# Designing a minibinder against a Glycomyces HNH motif protein

The site on this target, an HNH endonuclease signature motif containing protein from Glycomyces, mixes arginines and lysines with aromatic and aliphatic side chains. A binder must accommodate both kinds of surface, and burying a charge without a partner is costly. All structures and binding effects described here are computed; none are measured.

Target sequence, possibly one domain of the protein: MDNSGKQPMVLELRLTRDLKKRDFRRKARALAALGRDGKLVKTKPPPRGNPVKKYRKDTVKRIKERYKDNPALMKKMLKKFDSGTSGADPRGVTKRDQYMEPDHIHELQLGGADKADNLMWLDSRTNRLLGGDIKVALNGVPEGTPIIVRIVE

Starting binder, 92 residues: MSEKLDEIADEFYDDVMNALIQLEGDIKELKKELKKEVKKFRSKLKKVDSDDKEGIKTVKSRGEEVEEILEESDQNGDFPERIFDLLDEWDD

Structure prediction before any mutation:
Amino acid sequence: MDNSGKQPMVLELRLTRDLKKRDFRRKARALAALGRDGKLVKTKPPPRGNPVKKYRKDTVKRIKERYKDNPALMKKMLKKFDSGTSGADPRGVTKRDQYMEPDHIHELQLGGADKADNLMWLDSRTNRLLGGDIKVALNGVPEGTPIIVRIVE
Amino acid sequence: MSEKLDEIADEFYDDVMNALIQLEGDIKELKKELKKEVKKFRSKLKKVDSDDKEGIKTVKSRGEEVEEILEESDQNGDFPERIFDLLDEWDD
Repeated sequence: MDNSGKQPMVLELRLTRDLKKRDFRRKARALAALGRDGKLVKTKPPPRGNPVKKYRKDTVKRIKERYKDNPALMKKMLKKFDSGTSGADPRGVTKRDQYMEPDHIHELQLGGADKADNLMWLDSRTNRLLGGDIKVALNGVPEGTPIIVRIVE
Repeated sequence: MSEKLDEIADEFYDDVMNALIQLEGDIKELKKELKKEVKKFRSKLKKVDSDDKEGIKTVKSRGEEVEEILEESDQNGDFPERIFDLLDEWDD
């Protein structure tokens, strides 16, 4: 609908010591670009389907197949991408982890699709902390509000 | 280092990592993809208009390091596993 009368909200994404710099920058830059393109809008996230789960399973399958003749390397890779933290990690991410998680490039609560082509692996700690910061910042923001992103390092 | 150089370096990291974990195929196909990513990376670097000559040198060396490992792998007939060590170093 017409959002010409709506003032865009500035979503500030701040790099802190608890975040992995590379992963923060990739995520923040992608969101900033989407905001500049007018594609970020506060949105009620749809119920999640299976794309995240499938994306992880497909990656794990490829690692097992490609590195089957190098058990040490396979074990190292699976430790990063098949950590056994099935979303049931009760402590969350309070310390730097070496785990990776599939993450939406275009956040669902900002209008992104729950599809494999909108997923990429991200450092688990950075994913959880930044995702929490975004959720808090968007709390109480009306649906349909246009969003632009400002990156602070 | 300029923001554009950081972005190109981060994209290269992601492209290499994604090839290592997402590309279907054997070692030969993996090396072919990685060589393609090095070429793409170098092409992007040539287009950068920046005064940061030290930053350009630093970022350029990452493509050279990957290429060197791939050449050693071709000579030895083994998997270029040292690329994982490079990725860890670039994260530090």

Each trial mutates the template, the best binder so far, and is compared with it.

## 1. I21→E and D91→Y

The I21→E and D91→Y substitutions sharply reduce predicted affinity. In the template, I21 on helix 1 rests against target T59, F81 and W121, while D91 on helix 4 forms salt bridges with target K20 and R22. The variant cannot be placed reliably. A carboxylate in a largely nonpolar pocket is a plausible cause, although the mutations are not separated.

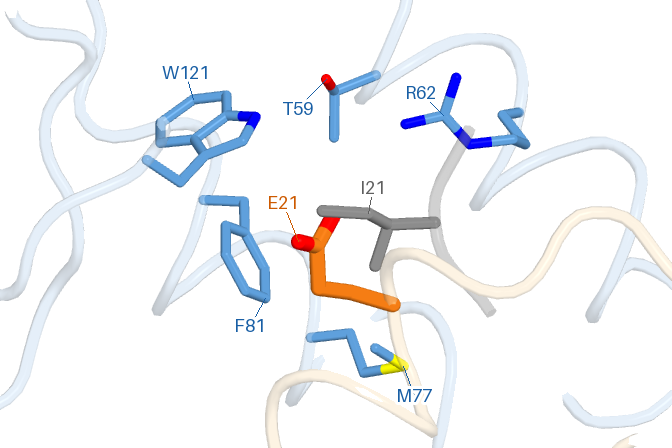
I21→E near target T59, R62, M77, F81 and W121, with the old side chain gray, the new one orange and target residues blue. Only one of the repeated predictions is pictured each time, with dashes for its possible hydrogen bonds; the text follows the consensus of the predictions, so the two can differ.

## 2. L23→F and D91→W

According to the prediction, L23→F with D91→W makes the binder better at holding the target. Loop position 23 keeps its backbone hydrogen bond to target R66. W91 gives up the aspartate's salt bridges and lies against target R22, a reasonable pairing of an aromatic ring with arginine. Binder M17 and I21 also gain contacts with target F81 and I63, respectively. Added nonpolar contact may explain the gain, and both mutations enter the template.

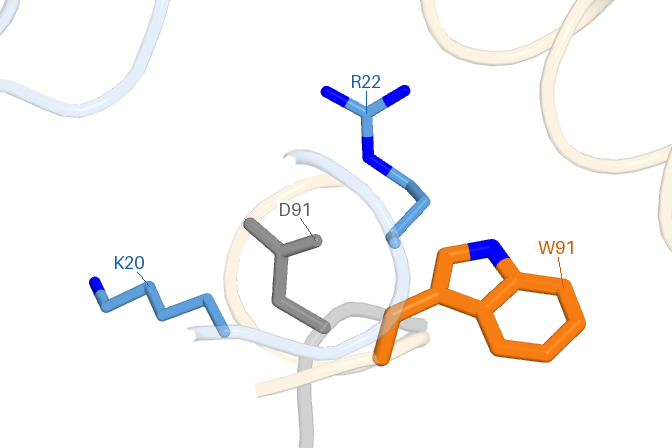
D91→W with target K20 and R22.

## 3. D6→E, A9→D, E24→P and D88→L

One would expect the variant with D6→E, A9→D, E24→P and D88→L to bind more tightly than the template. On helix 1, the longer E6 bridges to target R29 as well as R25, despite approaching the like-charged target E153. D9 pairs with target R22, where alanine had no lasting contact. P24 and L88 surrender salt bridges to target R62 and K80, respectively. Better charge matching along helix 1 may outweigh these losses. All four mutations are carried forward.

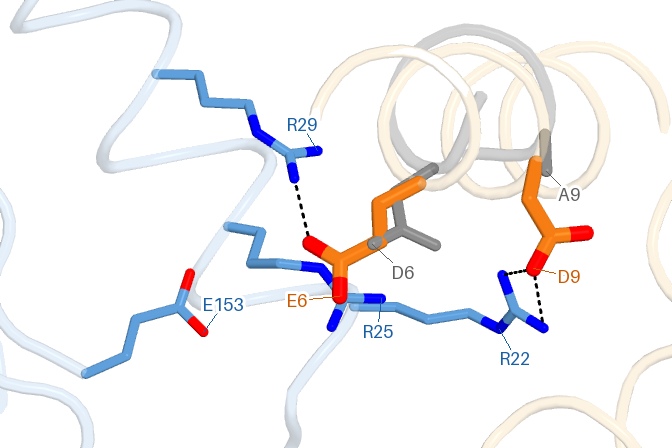
D6→E and A9→D with target R22, R25, R29 and E153.

## 4. E6→V and L20→Y

When E6→V and L20→Y are applied, predicted binding weakens greatly. V6 loses the glutamate's salt bridges. L20, on helix 1, lies against target M77 and hydrogen-bonds through its backbone to target R66 and Y67. The variant docks differently, with Y20 only grazing target M120, perhaps because the ring does not fit the leucine's place.

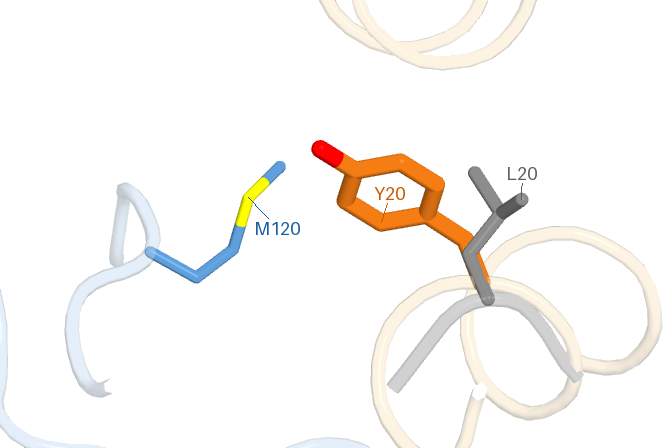
L20→Y with target M120, the old binder laid onto the new pose.

## 5. P80→F and D92→F

The binder receives P80→F and D92→F, and the computed outcome is a steep decline. P80 on helix 4 sits against target Y67, and the terminal D92 just brushes target K20 and K21. The variant has no dependable placement, so the cause is uncertain. Replacing a compact proline with a bulky aromatic group could disturb the local fit.

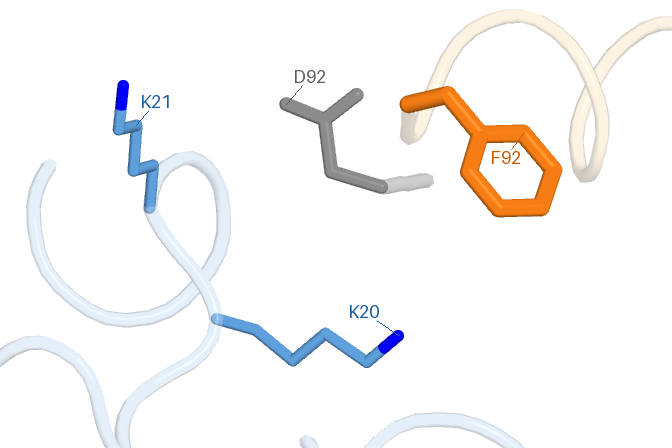
D92→F with target K20 and K21, the variant laid onto the earlier design's pose.

## 6. D9→N and I21→M

Relative to the template, D9→N with I21→M greatly weakens the modelled association. Neutral N9 loses the salt bridge to target R22, and neighboring D10 loses its bridges to target R25 and R29. M21 stays in the pocket but trades target I63 for M77. Both reduced charge pairing and a more flexible pocket residue may contribute.

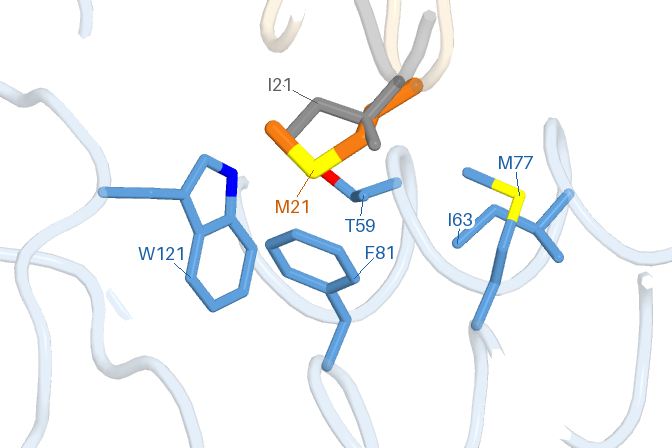
I21→M with target T59, I63, M77, F81 and W121.

## 7. E7→G, I21→M, F84→I and D85→S

Together, E7→G, I21→M, F84→I and D85→S reduce predicted affinity by a large margin. G7 and S85 lose salt bridges to target R29 and K76, respectively. M21 again exchanges target I63 for M77, adding a backbone hydrogen bond to target R62. On helix 4, the smaller I84 keeps target M77 but loses L73 and K76. The losses are too widespread to assign to one mutation.

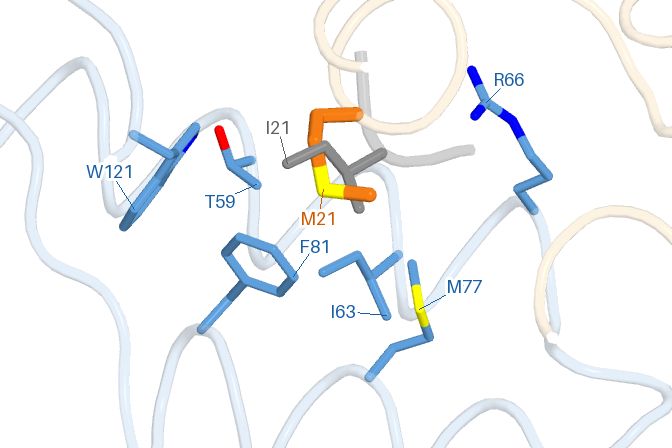
I21→M with target T59, I63, R66, M77, F81 and W121.

## 8. E7→L and I21→Y

By the prediction, E7→L with I21→Y leaves the binder far worse at holding the target. L7 still touches target R29 but cannot pair with its charge, and E6 also loses its bridge to that arginine. Y21 keeps the isoleucine's partners, reaches target M77 and M100, and hydrogen-bonds to the M77 backbone. The pocket contacts alone do not explain the decline, so a wider reach need not mean a better fit.

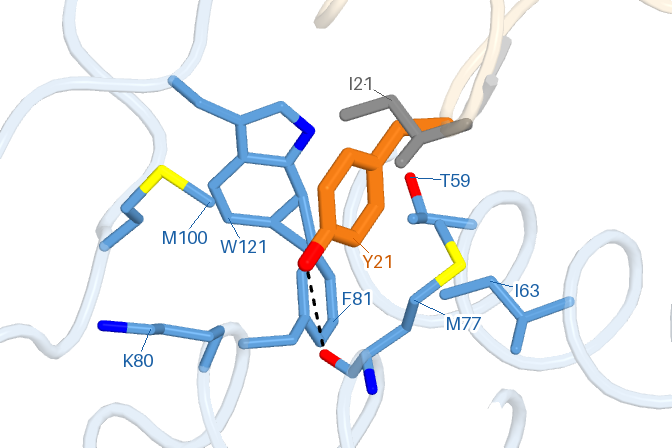
I21→Y with target T59, I63, M77, K80, F81, M100 and W121.

## 9. E7→M and N18→D

The variant with E7→M and N18→D is expected to bind about as tightly as the template. M7 lies along target R29 without a salt bridge, while D18 replaces a marginal contact with target M120 by a bridge to target R26. The effects may cancel. Tolerance of a nonpolar residue at position 7 also casts suspicion on Y21 in trial 8. The template is unchanged.

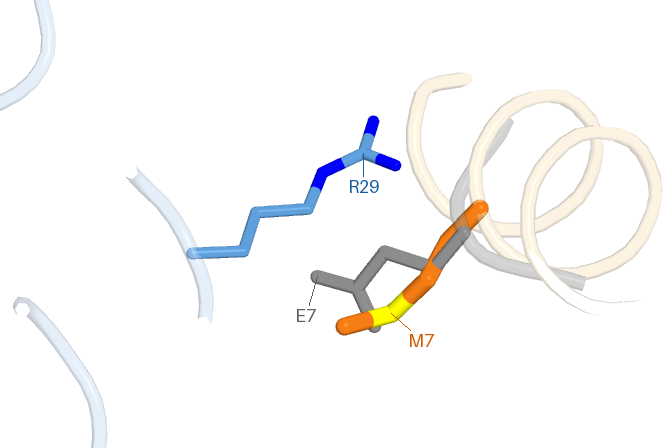
E7→M with target R29.

## 10. E6→R and D85→E

With E6→R and D85→E, predicted binding persists essentially unchanged. R6 sits near the like-charged target R25 but pairs with target E153, and binder E3 picks up target R29. E85 keeps the bridge to target K76 and adds one to target R96. Having both charges nearby may let position 6 tolerate reversal. Neither mutation is kept.

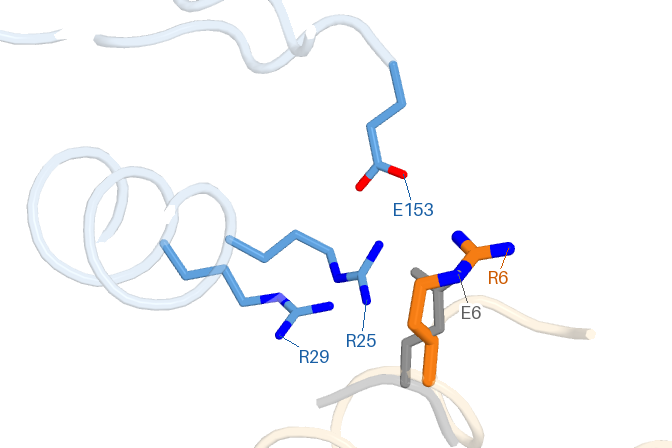
E6→R with target R25, R29 and E153.

## 11. M17→Y and L20→D

Introducing M17→Y and L20→D causes a large drop in computed binding. In the template, these helix 1 residues cover target F81 and M77, respectively. The variant's position on the target is unresolved. Added bulk and a charge against this nonpolar patch are both plausible liabilities.

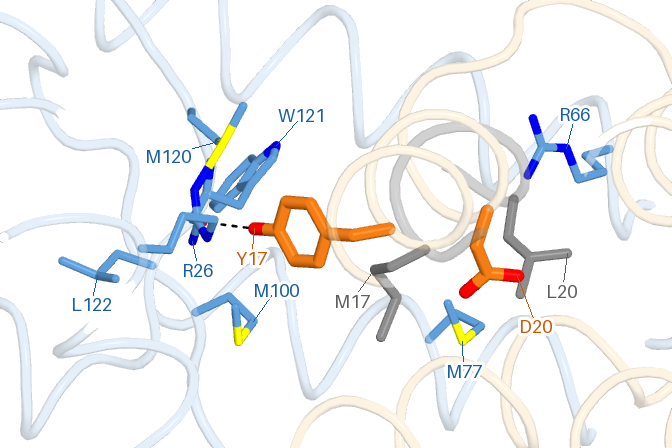
M17→Y and L20→D with target R26, R66, M77, M100, M120, W121 and L122.

## 12. E6→Q, Y13→F, A19→S and G25→A

Relative to the template, E6→Q, Y13→F, A19→S and G25→A barely alter the predicted association. Q6 replaces salt bridges to target R25 and R29 with hydrogen bonds. F13 still rests on target R22, suggesting that the hydroxyl is dispensable. S19 and A25 retain backbone hydrogen bonds to target R66. The template stands, and this tolerance of an uncharged position 6 points toward Y20 as the likelier problem in trial 4.

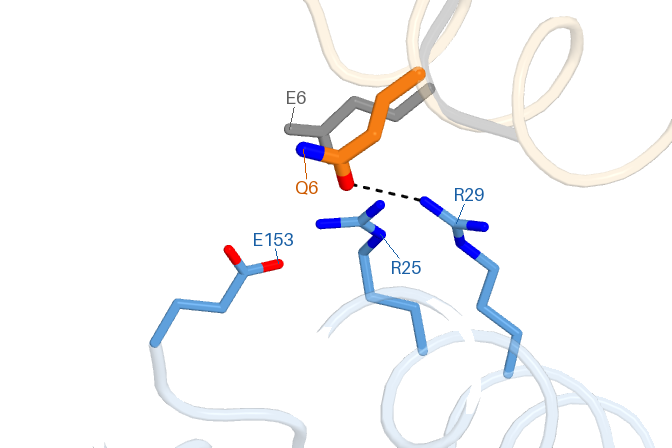
E6→Q with target R25, R29 and E153.

## 13. E7→W, D10→W, F23→E and D85→Q

The E7→W, D10→W, F23→E and D85→Q substitutions severely reduce predicted affinity. The binder shifts to another pose. W7 leaves target R29, and W10 touches target K20 instead of bridging R22, R25 and R29. E23 loses the backbone bond to target R66, and Q85 the bridge to target K76. Removing acids that face basic residues probably contributes.

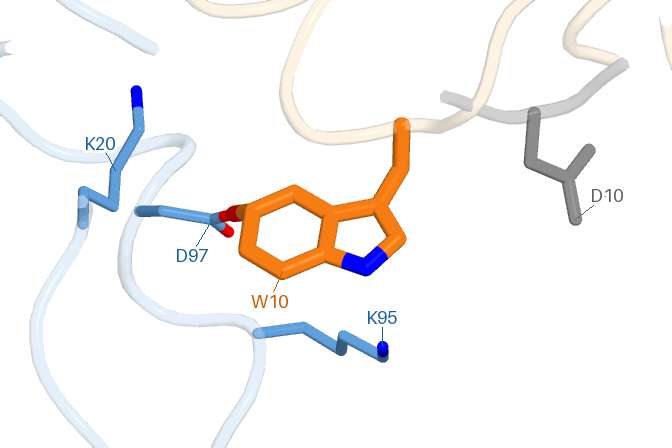
D10→W with target K20, K95 and D97, the old binder laid onto the new pose.

## 14. E3→N, E7→D, I21→M and P24→G

According to the prediction, E3→N, E7→D, I21→M and P24→G make the binder much worse at holding the target. N3 loses a faint contact with target R29, while D7 keeps its salt bridge there. M21 gains target M77 and a backbone bond to R66 but loses T59 and W121. G24, like the proline, hardly touches the target and may loosen the loop. Methionine at position 21 is common to trials 6, 7 and 14, which implicates it without isolating it.

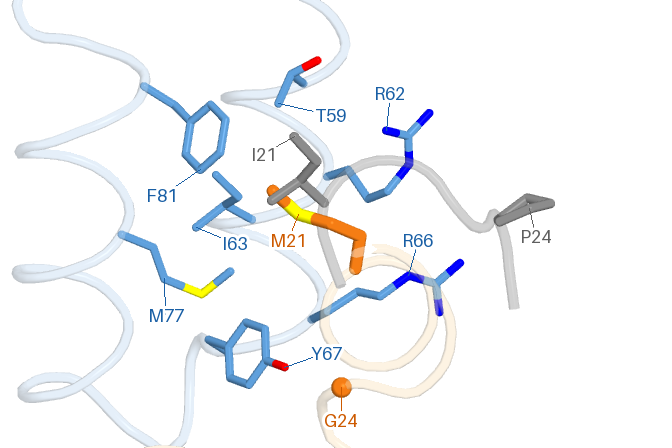
I21→M and P24→G with target T59, R62, I63, R66, Y67, M77 and F81.

## 15. I21→S and F23→D

One would expect the variant with I21→S and F23→D to bind far more weakly. Of the pocket residues, S21 touches only target F81. D23 of the binder keeps the backbone bond to target R66, so an underfilled pocket is the more visible defect, although losing the F23 ring may also matter.

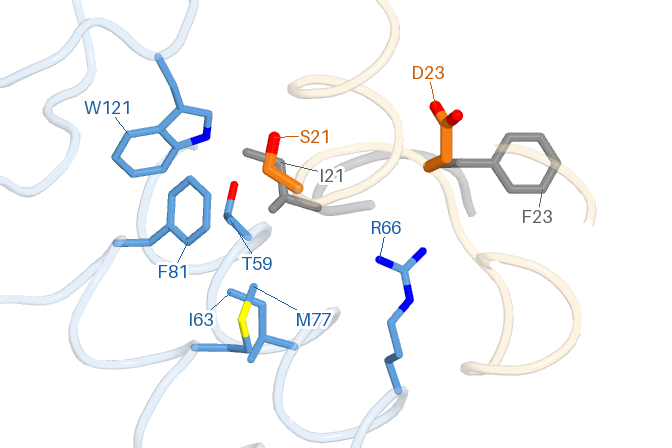
I21→S and F23→D with target T59, I63, R66, M77, F81 and W121.

## What the predictions favor

The best design comes from trial 3 and carries D6→E, A9→D, L23→F, E24→P, D88→L and D91→W. It is predicted to bind far better than the starting binder, with a confidently modelled interface.

Final binder: MSEKLEEIDDEFYDDVMNALIQFPGDIKELKKELKKEVKKFRSKLKKVDSDDKEGIKTVKSRGEEVEEILEESDQNGDFPERIFDLLLEWWD

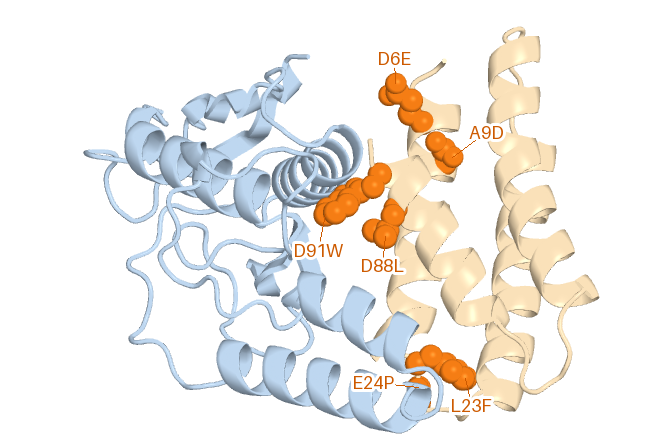
The final complex, with the target pale blue, the binder pale orange and side chains that differ from the start shown as orange spheres.

The predictions favor a nonpolar core flanked by acids. Binder I21 fills the pocket formed by target T59, I63, F81 and W121, with M17 and L20 beside it and backbone hydrogen bonds securing target R66. Acids on helix 1, notably D9 and D10, meet target R22, R25 and R29, while positions 6 and 7 accept some alternatives. On helix 4, P80, F84 and W91 supply ring contacts, and E81 and D85 pair with target K76.

Every variant that replaces I21 or L20 is predicted to bind far more weakly, although each carries other mutations. The models therefore favor keeping branched aliphatic side chains at both positions, avoiding charge or extra bulk there, and not removing several acids from the basic surface at once.